Tuning an antibody against a bacterial formyltransferase

The starting design is an antibody Fv, a paired heavy and light variable domain, modelled against bacterial phosphoribosylglycinamide formyltransferase. Its third heavy-chain loop, CDR-H3, lies against an acidic helix, while the light chain's CDR-L3 covers the start of that helix and the loop leading into it. All structures and binding effects described here are computed, not measured.

Target sequence: MPHPVMFDDADPVLARVRTIALGLPEATEKIAHGRPTFRCGKMFAVYGGSRRGQTATVLPTALLLIPDPAERAALEQDTRFFVPAYLGAYGWLALELSADCDWAEVAELLDASFRQVAPARAITRLPE

Starting design: VH: EVQLLESGGGLVQPGGSLRLSCAASGFTVSSYFMSWVRQAPGKGLEWVSSIRYSGGFTYYADSVKGRFTISRDNSKNTLYLQMNSLRAEDTAVYYCARQPRYFLKRKNSESVWGQGTTVTVSS VL: QAVLTQPASLSASPGASASLTCTLRSGINVGGKFVYWYQQKPGSPPQYLLRYASDSNKQQGSGVPSRFSGSKDASANAGILLISGLQSEDEADYYCMIFIGFDQVFGGGTKLTVL

The two are predicted to dock like this:
Amino acid sequence: MPHPVMFDDADPVLARVRTIALGLPEATEKIAHGRPTFRCGKMFAVYGGSRRGQTATVLPTALLLIPDPAERAALEQDTRFFVPAYLGAYGWLALELSADCDWAEVAELLDASFRQVAPARAITRLPE
Amino acid sequence: EVQLLESGGGLVQPGGSLRLSCAASGFTVSSYFMSWVRQAPGKGLEWVSSIRYSGGFTYYADSVKGRFTISRDNSKNTLYLQMNSLRAEDTAVYYCARQPRYFLKRKNSESVWGQGTTVTVSS
Amino acid sequence: QAVLTQPASLSASPGASASLTCTLRSGINVGGKFVYWYQQKPGSPPQYLLRYASDSNKQQGSGVPSRFSGSKDASANAGILLISGLQSEDEADYYCMIFIGFDQVFGGGTKLTVL
């Protein structure tokens, strides 16, 4: 059986995530388990997921990412963020996206997640 | 000290063109979300255009799309606004602004504004 | 309907508090947004005051006195700038701003008079 595709390639929210994530130095996309994943060697974002304990309920426009350690406590208390299934065990958080959400904030969240996995040479090409 | 200095304003006829510059010091322009914001005489603030640090993507208010182009020159640490097909309603003080960074604890992430440069479009 | 609505003017006495509101249009929820606040004095450029998403997710601008603070009124769908201990130098225009996508949207501004 082919691996089920769990996203719409024409999704305009996904298109924005791709634009931002793939604009980071050396970033690549790989489809894994039917979902777009974004990597710099290691994974720093996934598009689509489920809440921990609710894996039957798919959230197709959720963005899964690694929070900045200094901001983690603040984000965990922000009701927009939730703990995703599977990756939550590794300290990932998730946020549901929409076309009219604060994309400046989303871009900063992706930058912060990227910094958790990227090599030093890639990070030096980003804002301090 | 972080500073932004706009220049290139002046008097121009309708349909004319003008290029605004914003020289930055104390930080690297290409590392921040940078914006142009204008204020017509006696009116409020109106966002015009932005350029994002990662990927260099640009965004425009509907009122200026197709007429204005935001750009930057990293070697000169300078932001630009090319304004074409100018109209009387483009008359305003134009401010260059650095968008605050999201990361609350990592470094100075506040918004910074320049002093503005005046554009007058009239016959 | 304007995306952000601010009262045109507000007056308050020295030493009192002023509560400046920034109401979002129906269909845009304040709970999902950072609300940015700027002060502008006559003849001067705007200056950044602060941004507020929640008590755990906010930033004060450099040199901005602690008597300036942000909050939200979820039932009114509004961002709020509170200025306590008003001083004559606080007399200014105040603008709120949010992002919709990558677009910045400003409110119309409130002229605060300190009398």
């Amino acid at each position: 059986m082919p691996h089920p595709v769990m996203f719409d390639d024409a999704d305009p929210v996904l298109a924005r995530v791709r634009t931002i994530a793939l604009g980071l130095p050396e970033a690549t996309e790989k489809i894994a388990h039917g979902r777009p994943t974004f990597r710099c060697g290691k994974m720093f974002a996934v598009y689509g997921g489920s809440r921990r304990g609710q894996t039957a309920t798919v959230l197709p426009t959720a963005l899964l990412l690694i929070p900045d350690p200094a901001e983690r406590a603040a984000l965990e208390q922000d009701t927009r963020f939730f703990v995703p299934a599977y990756l939550g065990a590794y300290g990932w958080l998730a946020l549901e996206l929409s076309a009219d959400c604060d994309w400046a904030e989303v871009a900063e969240l992706l930058d912060a997640s990227f910094r958790q996995v990227a090599p030093a040479r890639a990070i030096t090409r980003l804002p301090e | 000290e972080v500073q932004l200095l706009e220049s290139g304003g002046g008097l121009v006829q309708p349909g004319g063109s003008l290029r605004l510059s914003c020289a930055a010091s104390g930080f690297t322009v290409s590392s921040y979300f940078m914006s142009w914001v204008r204020q017509a005489p006696g009116k409020g603030l109106e966002w015009v255009s932005s350029i994002r640090y990662s990927g260099g993507f640009t965004y425009y208010a509907d009122s200026v799309k197709g007429r204005f182009t935001i750009s930057r020159d990293n070697s000169k640490n300078t932001l630009y606004l090319q304004m074409n097909s100018l109209r009387a309603e483009d008359t305003a003080v134009y401010y260059c602004a650095r968008q605050p960074r999201y990361f609350l604890k990592r470094k100075n992430s506040e918004s910074v504004w320049g002093q503005g440069t005046t554009v007058t479009v009239s016959s | 309907q304007a995306v952000l609505t601010q009262p045109a003017s507000l007056s308050a006495s020295p030493g009192a508090s002023a509560s400046l509101t920034c109401t979002l249009r129906s269909g845009i929820n304040v709970g999902g947004k950072f609300v940015y606040w700027y002060q502008q004095k006559p003849g001067s450029p705007p200056q950044y005051l602060l941004r507020y998403a929640s008590d755990s997710n906010k930033q004060q601008g450099s040199g901005v006195p602690s008597r300036f603070s942000g909050s939200k009124d979820a039932s009114a769908n509004a961002g709020i700038l509170l200025i306590s201990g008003l001083q004559s130098e606080d007399e200014a225009d105040y603008y709120c701003m949010i992002f919709i996508g990558f677009d910045q949207v400003f409110g119309g501004g409130t002229k605060l008079t300190v009398l």

Antibody residues carry H: or L: for the heavy or light chain and are numbered sequentially along each. Target residues have no prefix. Every mutant is made from, and compared with, the current lead, which at first is the starting design.

What does H:Y53F do? This CDR-H2 tyrosine hydrogen-bonds to D111 and rests against P127, and the swap removes only its hydroxyl.

Result: The mutant is expected to be a much weaker binder. It cannot be placed reliably on the target, so its contacts are unknown. A hydrogen bond from this loop to D111 may be important.

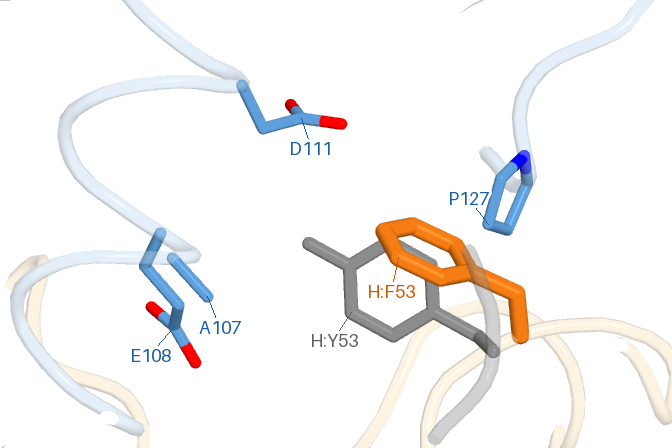
H:Y53F near D111 and P127, with the old side chain in gray, the new one in orange and target residues in blue. These views use one predicted model apiece and draw its polar contacts as dashes; the text counts only contacts that most of the models share.

How about H:R101K together with L:G101L? The CDR-H3 arginine forms a salt bridge with E108, and the CDR-L3 glycine bonds backbone to backbone with C101 and W103.

Result: A much weaker binder is predicted, again without a dependable pose. Lysine may not reproduce arginine's reach, or leucine may crowd the closely paired backbones. The two effects cannot be separated.

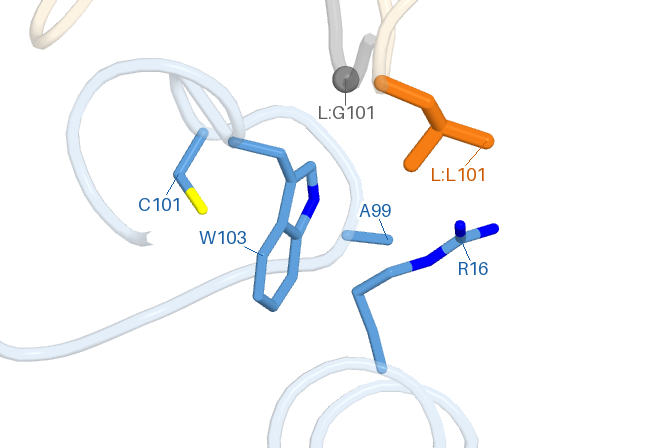
L:G101L beside R16, A99, C101 and W103.

What happens with L:F102R? The CDR-L3 phenylalanine sits among the helical residues I20, W103, A104 and A107.

Result: This one is also expected to bind far more weakly, and its position on the target is uncertain. A charged side chain is probably a poor match for so nonpolar a patch.

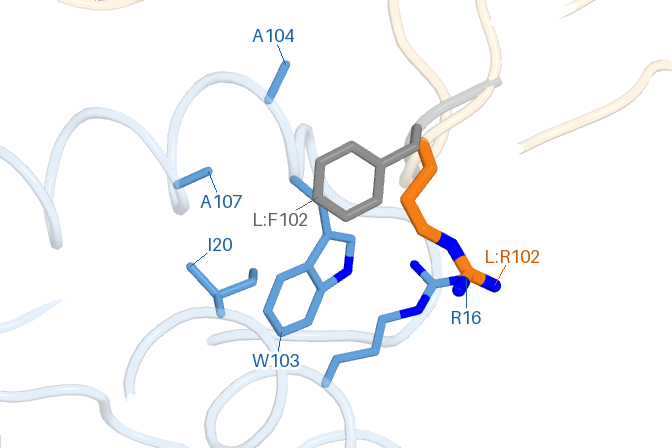
L:F102R laid onto the earlier design's pose, with R16, I20, W103, A104 and A107.

What comes of H:S31N, which enlarges a CDR-H1 serine lying against P127 near the target's C-terminus?

Result: Predicted binding is about the same, and the starting design remains the current lead. Asparagine keeps the P127 contact and appears to add nothing, while H:S54 loses its hydrogen bond to the G23 backbone.

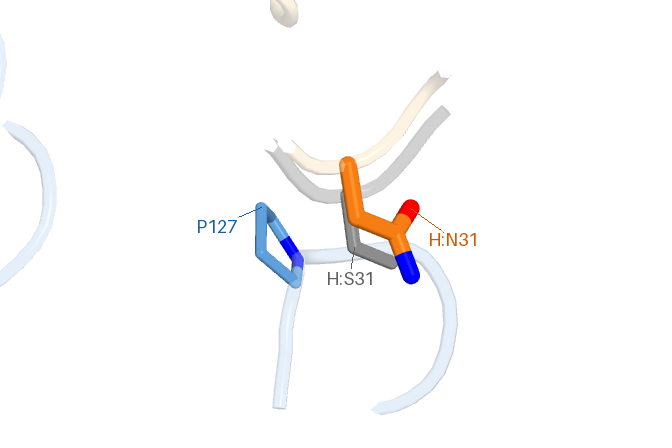
H:S31N next to P127.

What if H:S54Y is combined with L:F34Y? The CDR-H2 serine bonds to the G23 backbone, and the CDR-L1 phenylalanine leans on E105.

Result: The mutant is expected to be a stronger binder and becomes the current lead. H:Y54 reaches L24, L126 and P127 and hydrogen-bonds to D111. L:Y34 stays against E105 and adds a hydrogen bond to it, though L:F102 loses touch with A107. Tyrosine plausibly suits both sites by offering a ring for packing and a hydroxyl for a carboxylate, but neither swap can be credited alone.

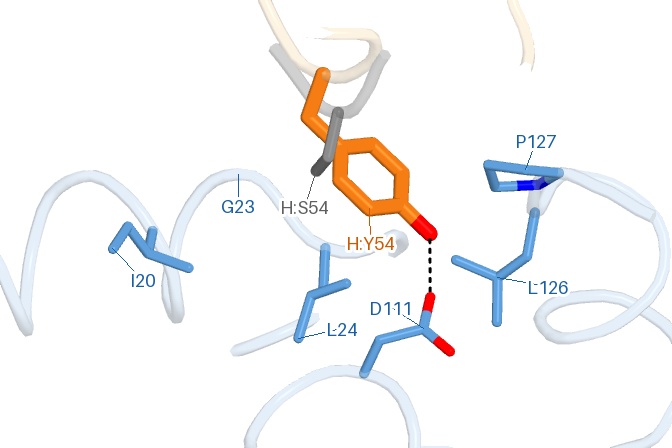
H:S54Y among G23, L24, D111, L126 and P127.

How do H:S31G and L:F102G fare together? They remove the serine side chain touching P127 and the ring touching I20, W103 and A104.

Result: Binding is predicted to be much weaker. The glycines only graze P127 and W103, respectively. L:F99 also leaves A104, and L:G101 loses its backbone bonds to C101 and W103. This suggests that the ring helps seat CDR-L3, although the heavy-chain swap may contribute to the drop.

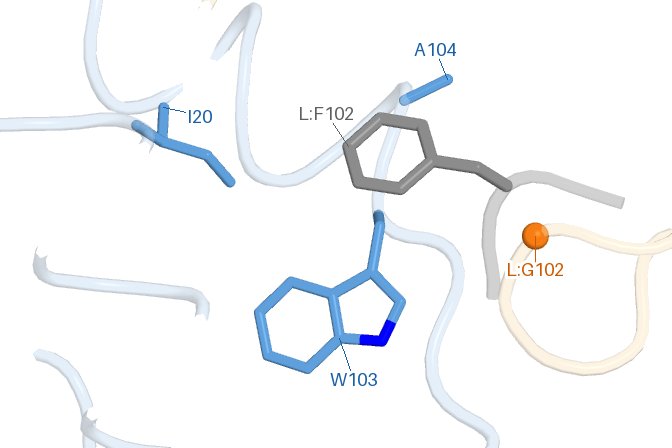
L:F102G with I20, W103 and A104.

What does H:Y54F change? In the current lead, this tyrosine contacts L24, L126 and P127 and donates a hydrogen bond to D111.

Result: The mutant is expected to bind about equally well, so the tyrosine stays. Phenylalanine settles against G23, L24, P25 and L126, while H:Y53 picks up a hydrogen bond to D111. The neighbor may be covering for the missing hydroxyl.

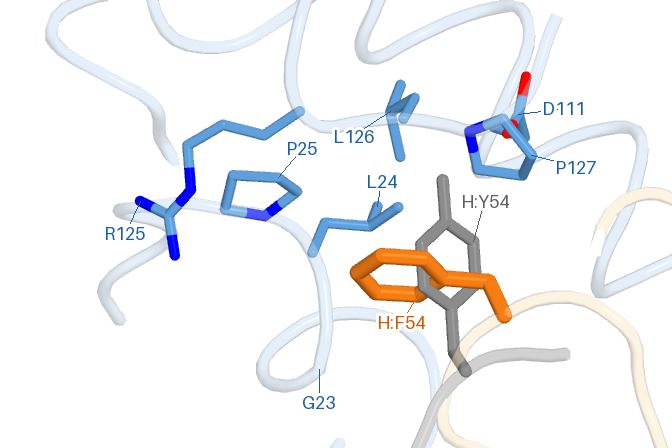
H:Y54F near G23, L24, P25, D111 and L126.

What about H:F103K? This CDR-H3 phenylalanine lies against the acidic E71 and E108 and the nonpolar L109 and A112.

Result: A much weaker binder is expected. Lysine makes only glancing contact with E71, E108, D111 and A112. Further along the loop, H:K105 leaves A70 and H:R106 loses a salt bridge with D111. Despite the surrounding acids, this spot seems to need a broad hydrophobic surface more than a positive charge.

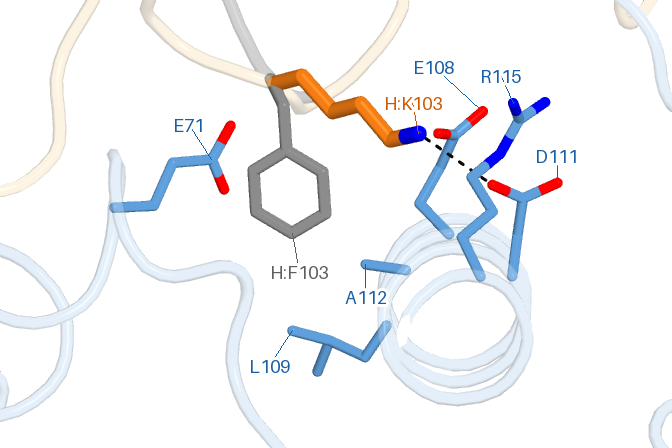
H:F103K among E71, E108, L109, D111 and A112.

What follows from L:A53L, at a CDR-L2 alanine that has no consistent contact with the target?

Result: The prediction is a stronger binder, and the swap joins the current lead. Leucine reaches the loop residue R80, probably using its extra length to lie along the arginine side chain. That apparently outweighs the lost contacts of H:S31 with P127 and L:S56 with Q77.

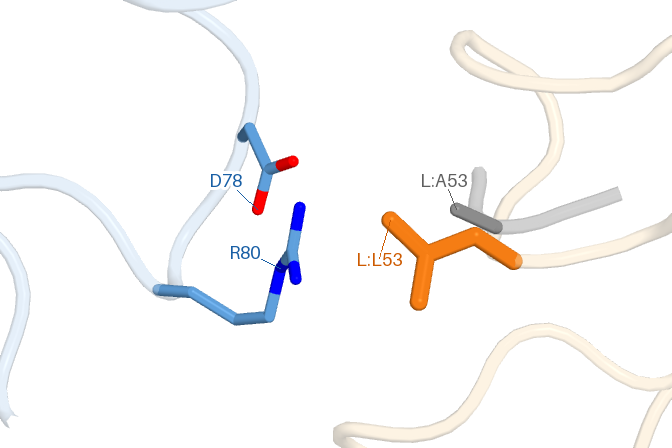
L:A53L beside D78 and R80.

How does H:L104R play out? In the current lead, this CDR-H3 leucine only brushes E71.

Result: This mutant is expected to be a stronger binder and takes over as the current lead. The arginine lies against R115, even though both are positive. Elsewhere, H:R101 gains a hydrogen bond to the E128 backbone, H:F103 meets E105 and H:Y53 presses against D111. Arginines can stack, and nearby acids may soften the repulsion, but the benefit could also come from those surrounding adjustments.

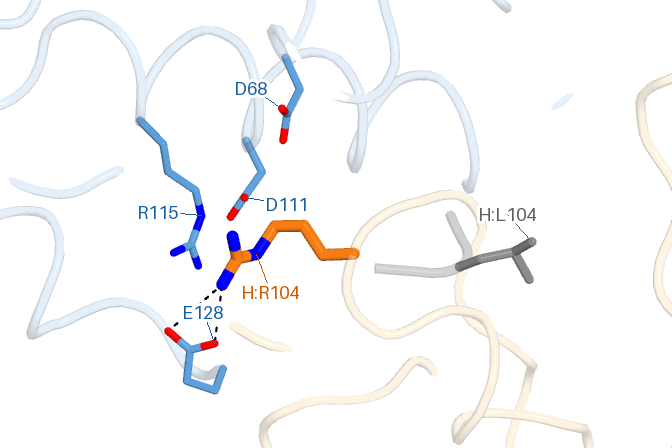
H:L104R with D68, D111, R115 and E128, the earlier binder laid onto the mutant's pose.

What do H:Y53I and L:F99M do as a pair? The tyrosine touches D111 and P127 and hydrogen-bonds to D111, while the CDR-L3 phenylalanine covers D102 and A104.

Result: Stronger binding is predicted, and both swaps are carried forward. Isoleucine keeps P127 and methionine keeps D102. H:Y54 shifts from L24 and L126 onto the helix at A107 and E108. Unlike in the H:Y53F mutant, H:Y54 is now available to bond with D111, which may explain why losing the hydroxyl is tolerated. Either swap, or both, could supply the gain.

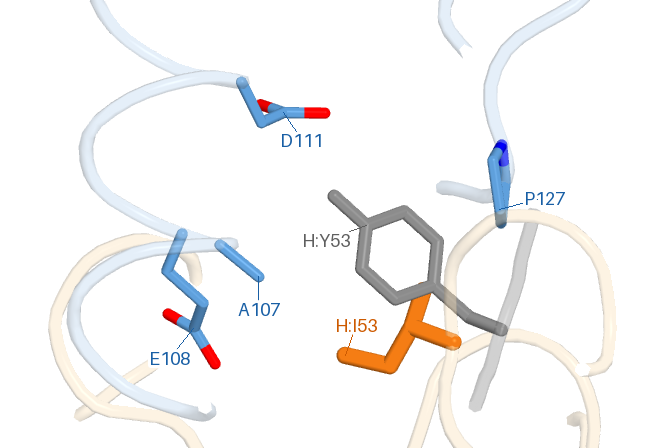
H:Y53I near A107, E108, D111 and P127.

And H:F57L with L:G32Q? The CDR-H2 phenylalanine rests on T19, and the CDR-L1 glycine is just within reach of R80.

Result: Expected binding is essentially unchanged, and the current lead stands. Leucine nearly loses T19, while glutamine makes fuller contact with R80. The changes may cancel, or neither may matter much.

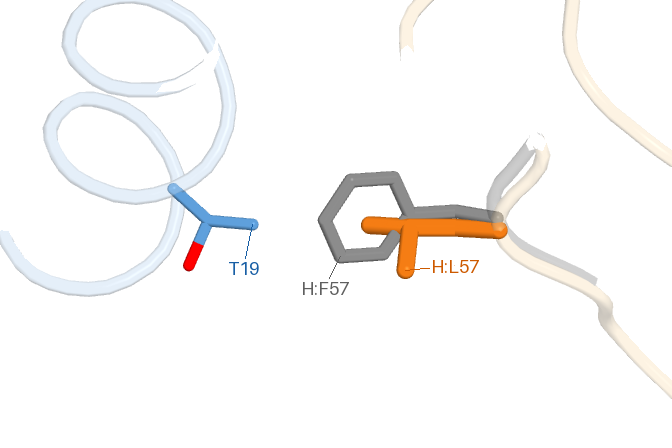
H:F57L next to T19.

What is the effect of H:R104I, which replaces the arginine lying against the like-charged R115 with a neutral side chain?

Result: The mutant is expected to be a weaker binder. Isoleucine gives up R115 and only skims E71, much as leucine did, although H:K105 gains contact with E71. Arginine's reach seems to be worth more here than relief from repulsion.

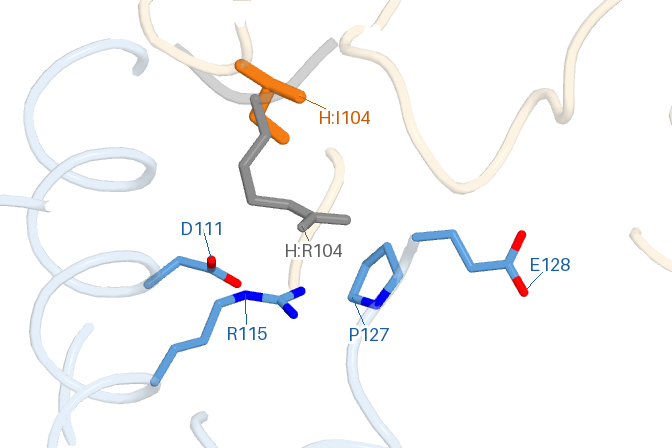
H:R104I with D111, R115, P127 and E128.

What happens when H:Y102L accompanies L:G101S? The CDR-H3 tyrosine spans D102, A104, E105 and E108, bonding to D102 through its hydroxyl and to E108 through its backbone. The glycine pairs with the backbone of C101 and W103.

Result: Together they give a predicted weaker binder. Leucine keeps E105 and E108, including the backbone bond, but loses D102 and A104, and H:Y54 slips off E108. Serine preserves the backbone pairing and adds a hydrogen bond to R16. The contacts point toward the lost tyrosine, but a cost from serine cannot be excluded.

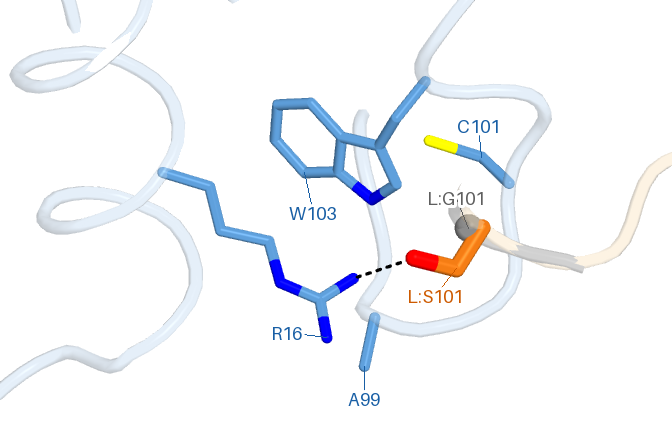
L:G101S beside R16, A99, C101 and W103.

How does L:Y34N compare? The tyrosine both lies against E105 and hydrogen-bonds to it.

Result: Weaker binding is expected, so the tyrosine is kept. Asparagine hydrogen-bonds to D102 and E105 but lacks the ring's packing. The heavy chain gains contacts with L24, P127 and E128, yet H:Y54 leaves A107 and E108, and H:R101 loses its salt bridge with E108. The ring may help hold the whole antibody in position on the helix.

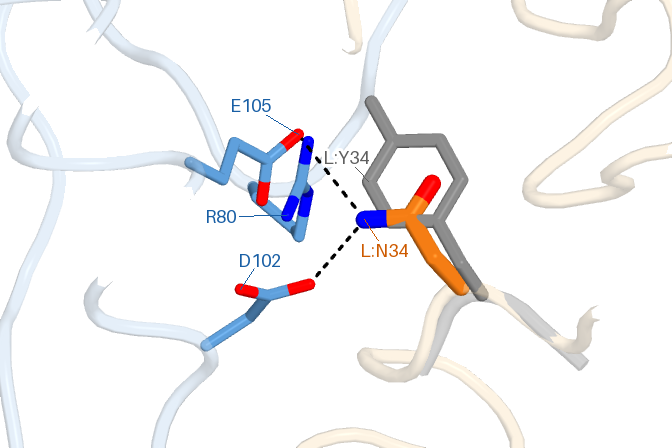
L:Y34N near R80, D102 and E105.

The best design overall carries H:Y53I, H:S54Y, H:L104R, L:F34Y, L:A53L and L:F99M. It is expected to be a much stronger binder than the starting design, and its interface is modelled with confidence.

Final design: VH: EVQLLESGGGLVQPGGSLRLSCAASGFTVSSYFMSWVRQAPGKGLEWVSSIRIYGGFTYYADSVKGRFTISRDNSKNTLYLQMNSLRAEDTAVYYCARQPRYFRKRKNSESVWGQGTTVTVSS VL: QAVLTQPASLSASPGASASLTCTLRSGINVGGKYVYWYQQKPGSPPQYLLRYLSDSNKQQGSGVPSRFSGSKDASANAGILLISGLQSEDEADYYCMIMIGFDQVFGGGTKLTVL

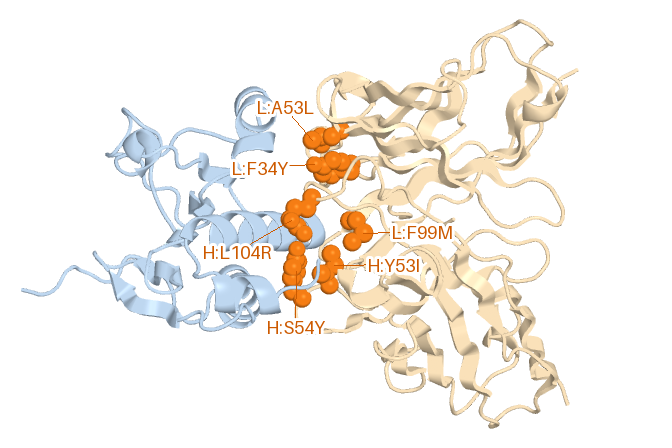
The final complex, with the target in pale blue, the binder in pale orange and side chains that differ from the start as orange spheres.

Against this target, the predictions favor aromatic packing along the acidic stretch from D102 to D111, supported by hydrogen bonds. Tyrosines provide both, with H:Y102 bonding to D102, L:Y34 to E105 and H:Y54 to D111. Either H:53 or H:54 seems able to supply the D111 bond. H:F103 lays its ring against E71, E105, E108 and L109, and H:R101 forms a salt bridge with E108.

At the start of the helix, the favored arrangement is a hydrophobic ring at L:102 against I20, W103 and A104, next to a glycine at L:101 that pairs with the target's backbone. Toward the edges, the models reward side chains long enough to reach the target's arginines: leucine at L:53 for R80, and arginine at H:104 for R115.

The predictions argue against putting a positive charge in place of H:F103 or L:F102, trading the central rings for small side chains, or leaving CDR-H2 without a hydrogen bond to D111. Bulk at L:101 also looks risky, though it appears only in a double mutant.